Engineer: The surface this binder covers is a mostly helical patch on HI_0804, an uncharacterized Haemophilus influenzae protein.

The target sequence is: MFTLPYYLPQNLNKCIISESKTLEKNSLIYAQGEKPKEFYFLKQGLVGLYHSLENGKETLTRLYHANEYFGFRTIFSETSYHCSAKVLMEADIVRIFPGNHANFIANNPDFSCYLMKQLSNELLMQNTE

The starting 63-residue minibinder is: GDEELDDLESRLEEEDSDSMRRLGRYFRRLFDYFRRVRRGEAPPEEAEEVMASGSEVAPVFAL

Predicted structure:
């Protein structure tokens, strides 16, 4: 399936984009409670989001597949990560550093709408799974 | 496009949850801002003002 080429990381404005990096299964990408400085594009592999409860148990809340962005919700809310992101299958990821969030969304309006569409779909579907 | 976003926005606002309705209203403000940016009618500093209410919906983003 062809992804939308206009939303590949290299097409974004006013941000710093890493070269892709391969991470092994079980690598921690970011931790619940951590202050976000970046978000991610998954080129290949599988990533899971886990929520840690007070008793230490972790609950898988979401999966991300190739050609999806993750860790981007905090662009819109200025909050800490609410889940940990872990590699479930060896993954190639690109890190994207947006800097000032308001400046980033103002310079990437179509991409910002794309991310909000993805977030809305995620939230509307969560209660049926 | 914009029709899909309007539909998603409306569906969020129609949810029984107060948190989801607040999210819908916040997203409506953001989408309206982005449409104005596309038309060249919105200054960059307005983005901070539009995003100011995002903290009120932060718990929904943890889902």
């Amino acid at each position: 399936m062809f992804t939308l080429p206009y939303y590949l990381p290299q097409n974004l404005n006013k941000c710093i984009i890493s070269e892709s990096k391969t991470l092994e299964k079980n690598s921690l990408i970011y931790a619940q409670g951590e202050k976000p400085k970046e978000f991610y594009f998954l080129k290949q592999g599988l990533v899971g989001l886990y929520h840690s409860l007070e008793n230490g148990k972790e609950t898988l809340t979401r999966l991300y597949h190739a050609n999806e962005y993750f860790g981007f919700r905090t662009i819109f809310s200025e909050t800490s990560y609410h889940c940990s992101a872990k590699v479930l299958m060896e993954a190639d990821i690109v890190r994207i550093f947006p800097g000032n969030h308001a400046n980033f969304i103002a310079n990437n309006p179509d991409f910002s709408c794309y991310l909000m569409k993805q977030l809305s779909n995620e939230l509307l579907m969560q209660n049926t799974e | 496009g914009d029709e899909e976003l309007d539909d998603l926005e409306s569906r969020l606002e129609e949810e029984d949850s107060d948190s989801m309705r607040r999210l819908g209203r916040y997203f409506r403000r953001l989408f309206d801002y982005f449409r104005r940016v596309r038309r060249g009618e919105a200054p960059p500093e307005e983005a901070e003002e539009v995003m100011a209410s995002g903290s009120e919906v932060a718990p929904v983003f943890a889902l």

Analyst: Binder helix 1 lies along the target's Lys117 and Leu124, helix 2 covers its Met116, and helix 3 reaches its Ala102 and Arg73. Every structure and outcome here is a computed prediction, with nothing measured at the bench.

Engineer: Does predicted binding survive the binder swap F61Q intact?

Analyst: No, it weakens. In helix 3, Phe61 rests against target Arg73, Phe76, Ser77 and Leu119. Glutamine probably cannot replace that broad nonpolar surface, and the variant cannot be placed reliably. The start remains the incumbent, our best design so far.

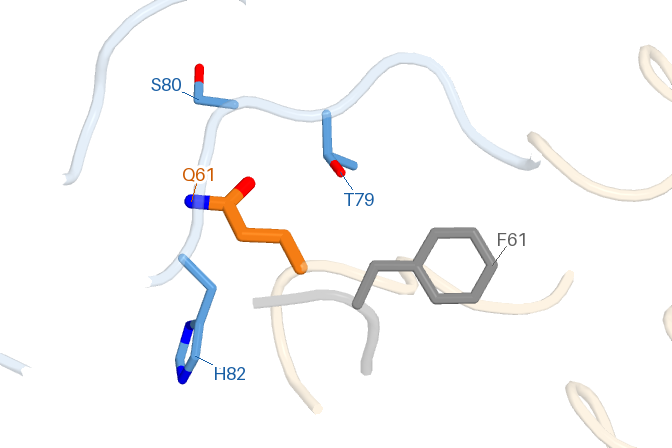
F61Q, with the old binder overlaid on the new pose: old side chain gray, new orange, and target Thr79, Ser80 and His82 blue. Each close-up shows one of several predicted models, with close polar atoms joined by dashes; the text follows the consensus of the predictions, so the two can differ.

Engineer: Does V60I show enhanced modelled affinity over the incumbent?

Analyst: No, slightly diminished. Either helix 3 residue meets target Leu123, but binder Phe61 loses its backbone hydrogen bond to target Arg73. The extra bulk may nudge its neighbours.

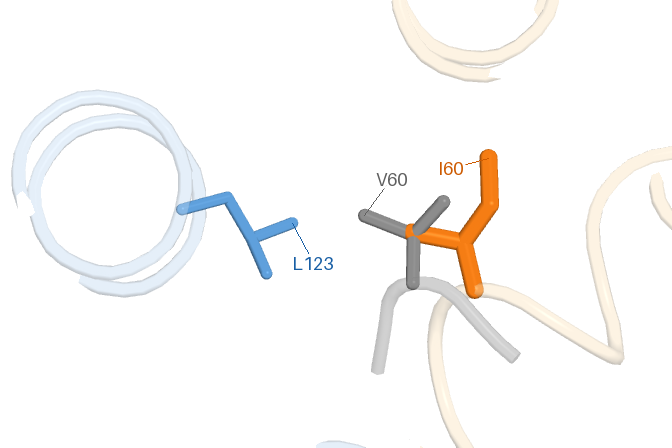
V60I beside target Leu123.

Engineer: Which direction does predicted affinity move with F34L/V37L/L63Q?

Analyst: Sharply upward, making this the incumbent. In helix 2, Leu34 keeps target Ile105, Pro109 and Cys113 while releasing Ser112 and Met116, and binder residue 37 shifts from target Pro109 to Ala106. Terminal residue 63 stays peripheral. Binder Phe27 and Leu30 now reach target Phe76, suggesting that the helix seats better, though no single swap can claim the credit.

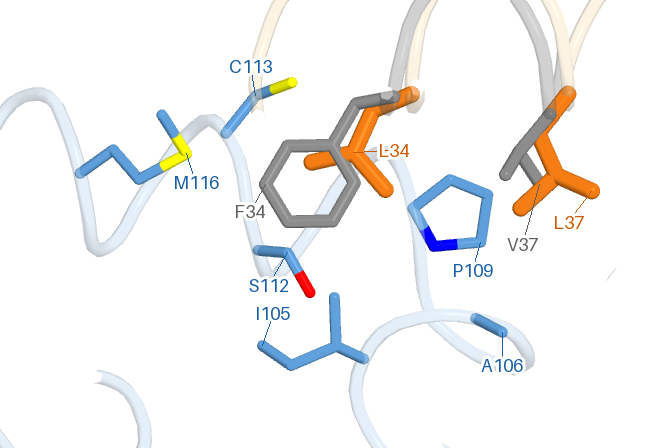
F34L/V37L with target Ile105, Ala106, Pro109 and Cys113.

Engineer: What is your best estimate of how G1E/M51F/G54P affects binding?

Analyst: It weakens, by this estimate. Binder Glu1 finds no lasting partner. In helix 3, Phe51 adds target Ile75, Phe76 and Ser77 to methionine's contacts, while Pro54 trades a backbone hydrogen bond to target Ser77 for contact with Glu78. More contact need not mean better fit.

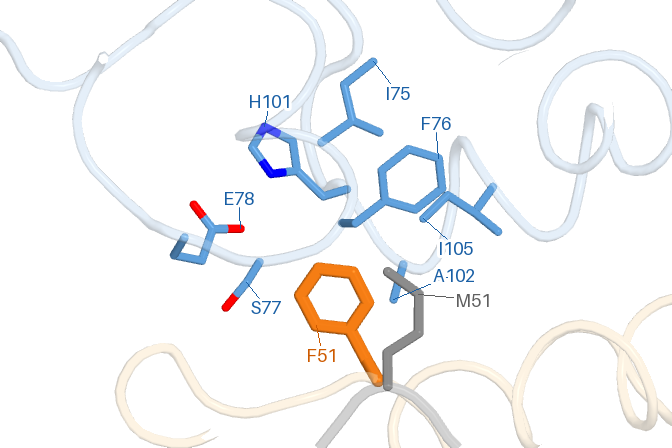
M51F among target Ile75, Phe76, Ser77 and Ile105.

Engineer: Does modelled binding survive L5M/L34Y/M51K?

Analyst: No, it weakens greatly. Binder Leu5, Leu34 and Met51, one from each helix, together cover nonpolar target residues including Ile105, Cys113 and Met116. A hydroxyl or charge may be costly to bury there, but the variant has no dependable placement to show it.

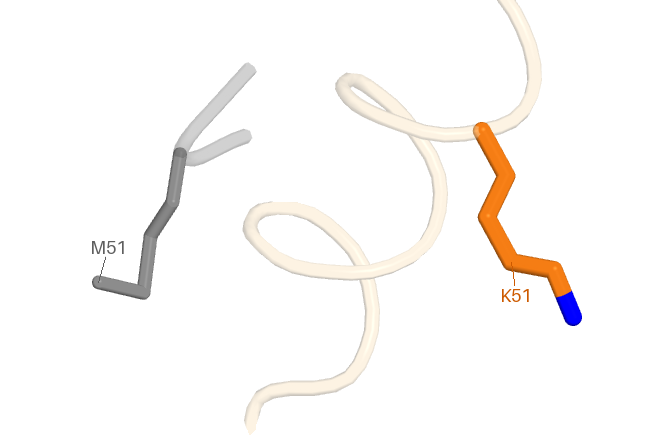
M51K, with the old binder overlaid on the new pose and no target residue near enough to draw.

Engineer: Does M20L/Q63L enhance predicted affinity?

Analyst: Yes, slightly, and it becomes the incumbent. Leu20 in helix 2 keeps methionine's contact with target Leu123. Binder Leu63 also meets that leucine and makes a backbone hydrogen bond to target Arg73, perhaps steadying the tail.

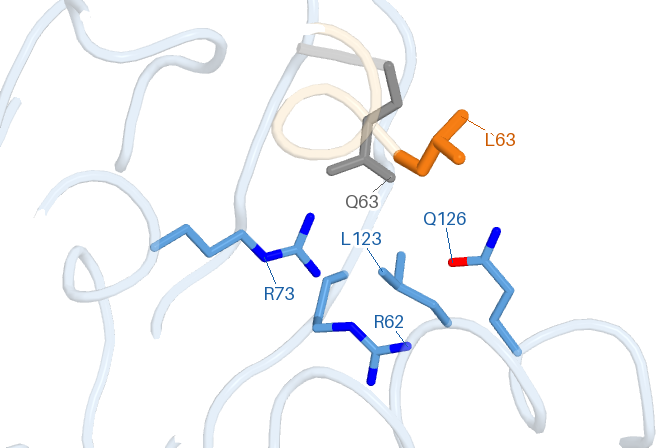
Q63L near target Arg73, Leu123 and Gln126.

Engineer: Where does computed affinity go with E15S?

Analyst: Slightly upward, so the swap is kept. Glu15, in a binder loop, leans on target Leu124, whereas serine has no persistent contact. Removing a charge beside a nonpolar side chain may help. Binder Phe61 also regains target Phe76.

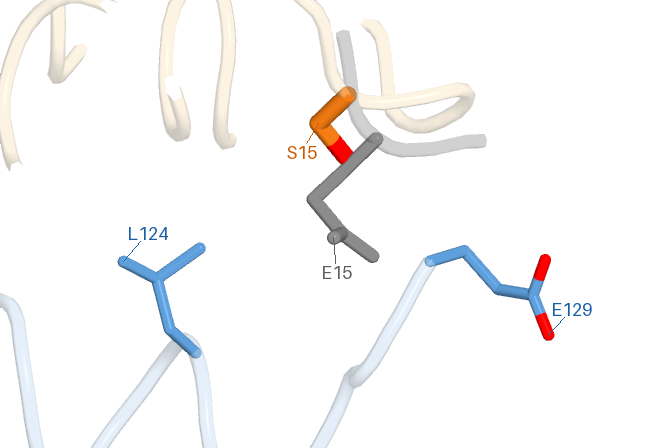
E15S with target Leu124 and Glu129.

Engineer: Would you estimate that L8Y/F27M/F61L strengthens, weakens or preserves binding?

Analyst: Weakens it greatly, by this estimate. Tyr8 in helix 1 gains a hydrogen bond to target Asn121, but Met27 in helix 2 loses target Phe76, and binder Leu61 loses target Arg73 and His82, backbone hydrogen bonds included. Giving up both phenyl rings plausibly outweighs the gain.

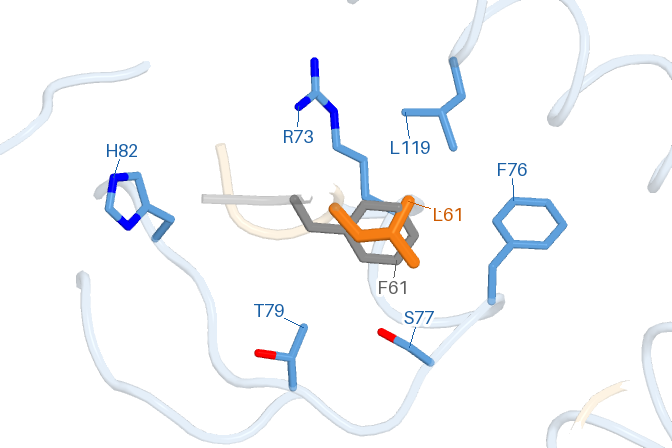
F61L among target Arg73, Phe76, His82 and Leu119.

Engineer: Is binding expected to survive E48N intact?

Analyst: Yes, essentially intact, and the incumbent stays. Glu48 in helix 3 lies against target Ala102, while the shorter asparagine only grazes target Asn100 and Ala102. The glutamate's charge therefore seems dispensable.

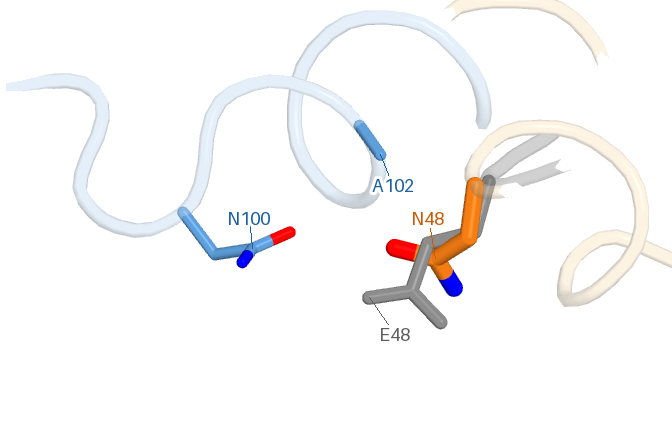
E48N beside target Asn100 and Ala102.

Engineer: Does the L37V variant show enhanced predicted affinity?

Analyst: No, comparable, so Leu37 remains. Valine moves this helix 2 contact from target Ala106 back to Pro109. Either appears adequate, which suggests that V37L contributes little to the earlier triple swap's gain.

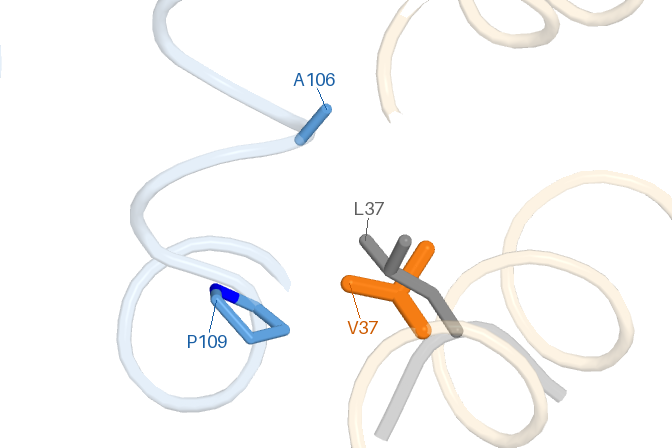
L37V with target Ala106 and Pro109.

Engineer: Which way does modelled affinity move with E4F/M51F?

Analyst: Steeply downward. Binder Phe51 again spreads toward target Ile75 and Phe76. In helix 1, Phe4 adds target Met116 to glutamate's Lys117 contact, while binder Leu5 loses target Cys113, Met116 and Lys117. The new rings may dislodge that leucine.

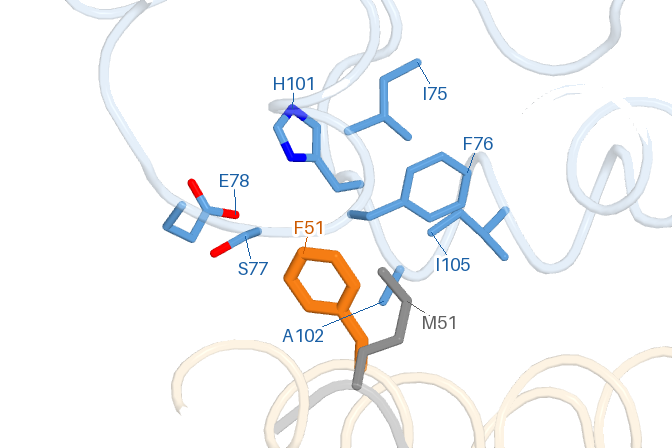
M51F near target Ile75, Phe76, Glu78 and His101.

Engineer: And your estimate of binding with E4F alone?

Analyst: Weaker, by this estimate, though less so than with the pair. Binder Glu4 lies against target Lys117, which phenylalanine merely brushes. An acid probably suits that positive charge better, and the comparison implies that M51F adds its own penalty.

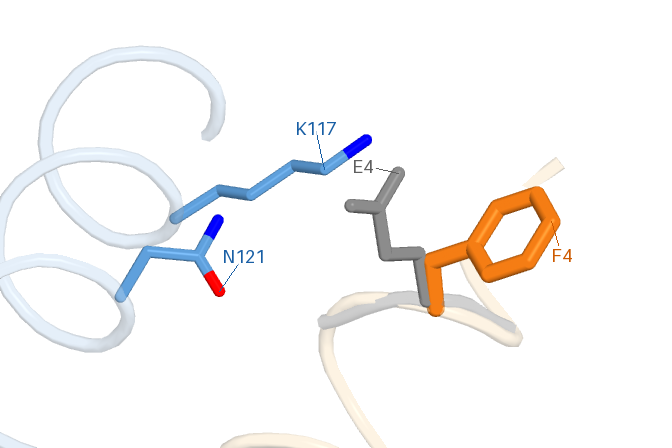
E4F beside target Lys117 and Asn121.

Engineer: Does predicted binding survive E9I/E48L/L63T?

Analyst: Yes, and it improves slightly, giving a new incumbent. Residue 9 in helix 1 still only skims target Met116, binder Leu48 keeps target Ala102, and binder Thr63 loses the backbone hydrogen bond to target Arg73. Leucine may suit the alanine's methyl group, but these contacts leave the gain unexplained.

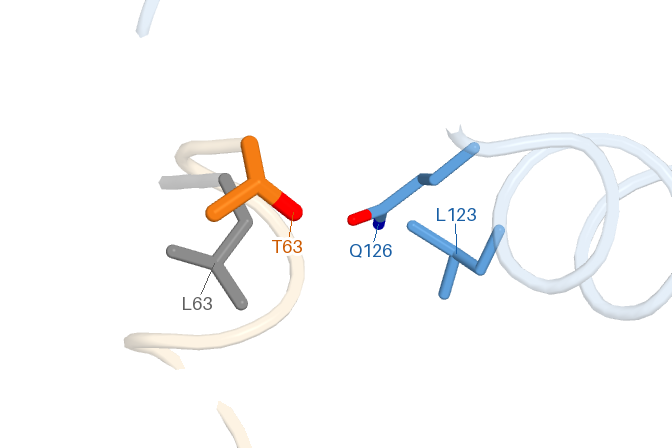
L63T near target Leu123 and Gln126.

Engineer: Does G54P/T63L enhance computed affinity over the incumbent?

Analyst: No, it is comparable, and neither swap is kept. Binder Pro54 touches target Ser77 but loses glycine's backbone hydrogen bond to it, while the backbone of binder Leu63 bonds to target Gln126. The effects may cancel.

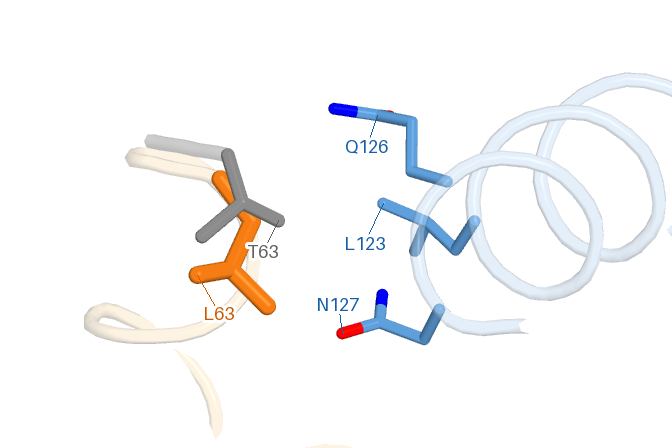
T63L with target Leu123, Gln126 and Asn127.

Engineer: In which direction does E4Y/F27Q/P44I take predicted affinity?

Analyst: Downward. Binder Tyr4 exchanges a salt bridge with target Lys117 for a hydrogen bond to Asn121. Binder Gln27 bonds to target Ser120 but abandons Phe76 and Leu119, and Ile44 in helix 3 stays marginal. The new hydrogen bonds seem poor compensation for charge pairing and nonpolar burial.

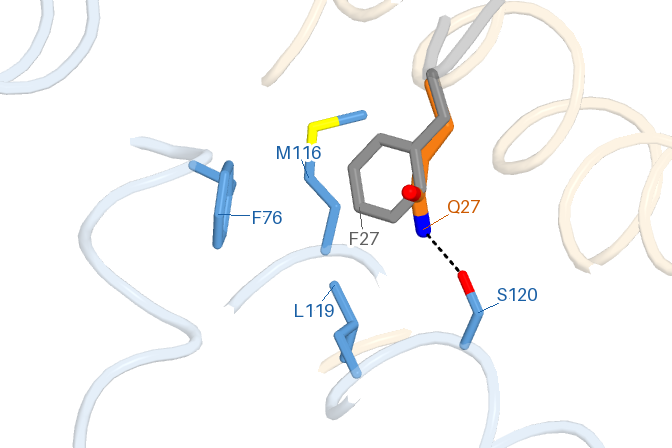
F27Q among target Phe76, Met116, Leu119 and Ser120.

Engineer: What do you estimate L5W/Y33I/T63W does to binding?

Analyst: Weakens it greatly, by this estimate. Binder Trp5 loses leucine's contact with target Cys113, Ile33 in helix 2 has no stable partner, and binder Trp63 lands on a different patch, around target His101. The whole binder shifts, taking its Glu4 and Leu8 off target Lys117. The tryptophans may be too bulky for the original fit.

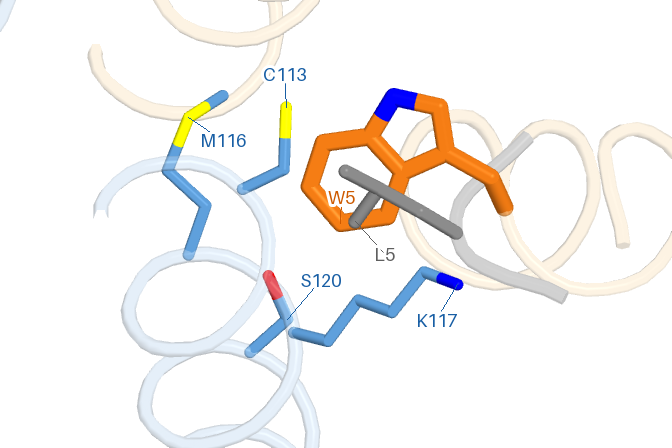
L5W near target Cys113, Met116, Lys117 and Ser120.

Engineer: Does modelled binding survive T63L alone?

Analyst: Yes, and it improves slightly, so this becomes the incumbent. Where threonine hardly reaches target Arg73, Leu63 makes a backbone hydrogen bond to it, and binder Phe61 regains target His82. Leucine may help position the tail, though earlier variants improve without it.

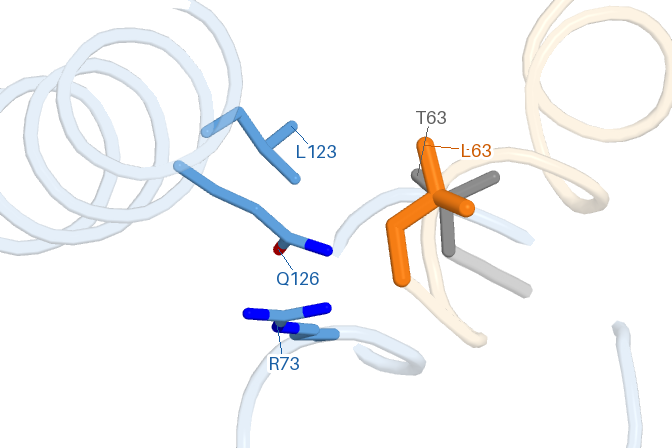
T63L beside target Arg73, Leu123 and Gln126.

Engineer: Does P43D show enhanced predicted affinity?

Analyst: No, comparable, and the incumbent stands. Neither proline nor aspartate in this binder loop holds a contact with the target, which probably explains the indifference.

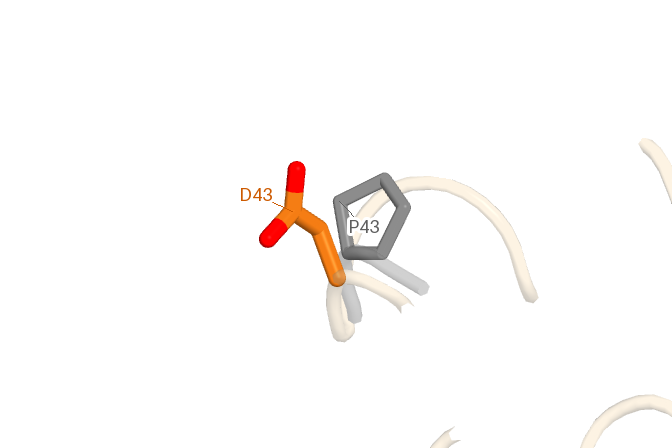
P43D, with no target residue close enough to draw.

Engineer: Which design ranks best overall?

Analyst: The one carrying E9I/E15S/M20L/F34L/V37L/E48L, with residue 63 back at leucine. It ranks far above the start, and its interface is confidently predicted.

Its sequence is: GDEELDDLISRLEESDSDSLRRLGRYFRRLFDYLRRLRRGEAPPEEALEVMASGSEVAPVFAL

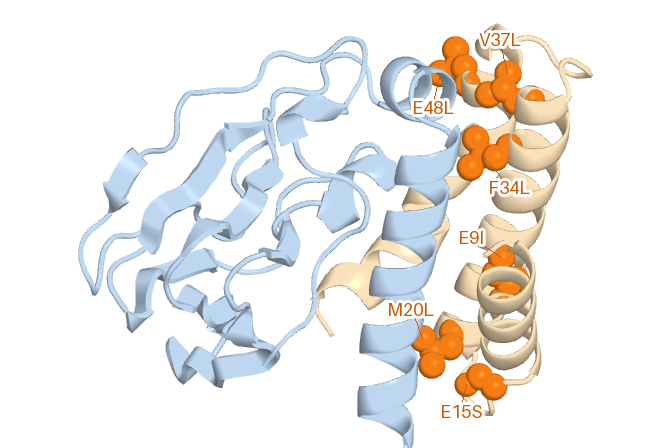
The final complex, with the target pale blue, the binder pale orange and side chains that differ from the start as orange spheres.

Engineer: What does this target want from a binder?

Analyst: The predictions favor a nonpolar core of carefully sized side chains. That means binder Phe27 against target Phe76, Met116 and Leu119, and binder Phe61 near target Arg73 and His82. They favor binder Leu5 and Leu34 around target Cys113, and binder Met51 against target Ile105. Of these, only position 61 is swapped alone, so the rest are inferences from combined swaps.

At the edges, they favor binder Glu4 beside target Lys117 and, mildly, serine at binder position 15, valine at 60 and leucine at 63. They disfavor polar replacements in the core, aromatic rings at binder positions 4 and 51, and probably oversized residues at 5 and 63, even where those make new contacts.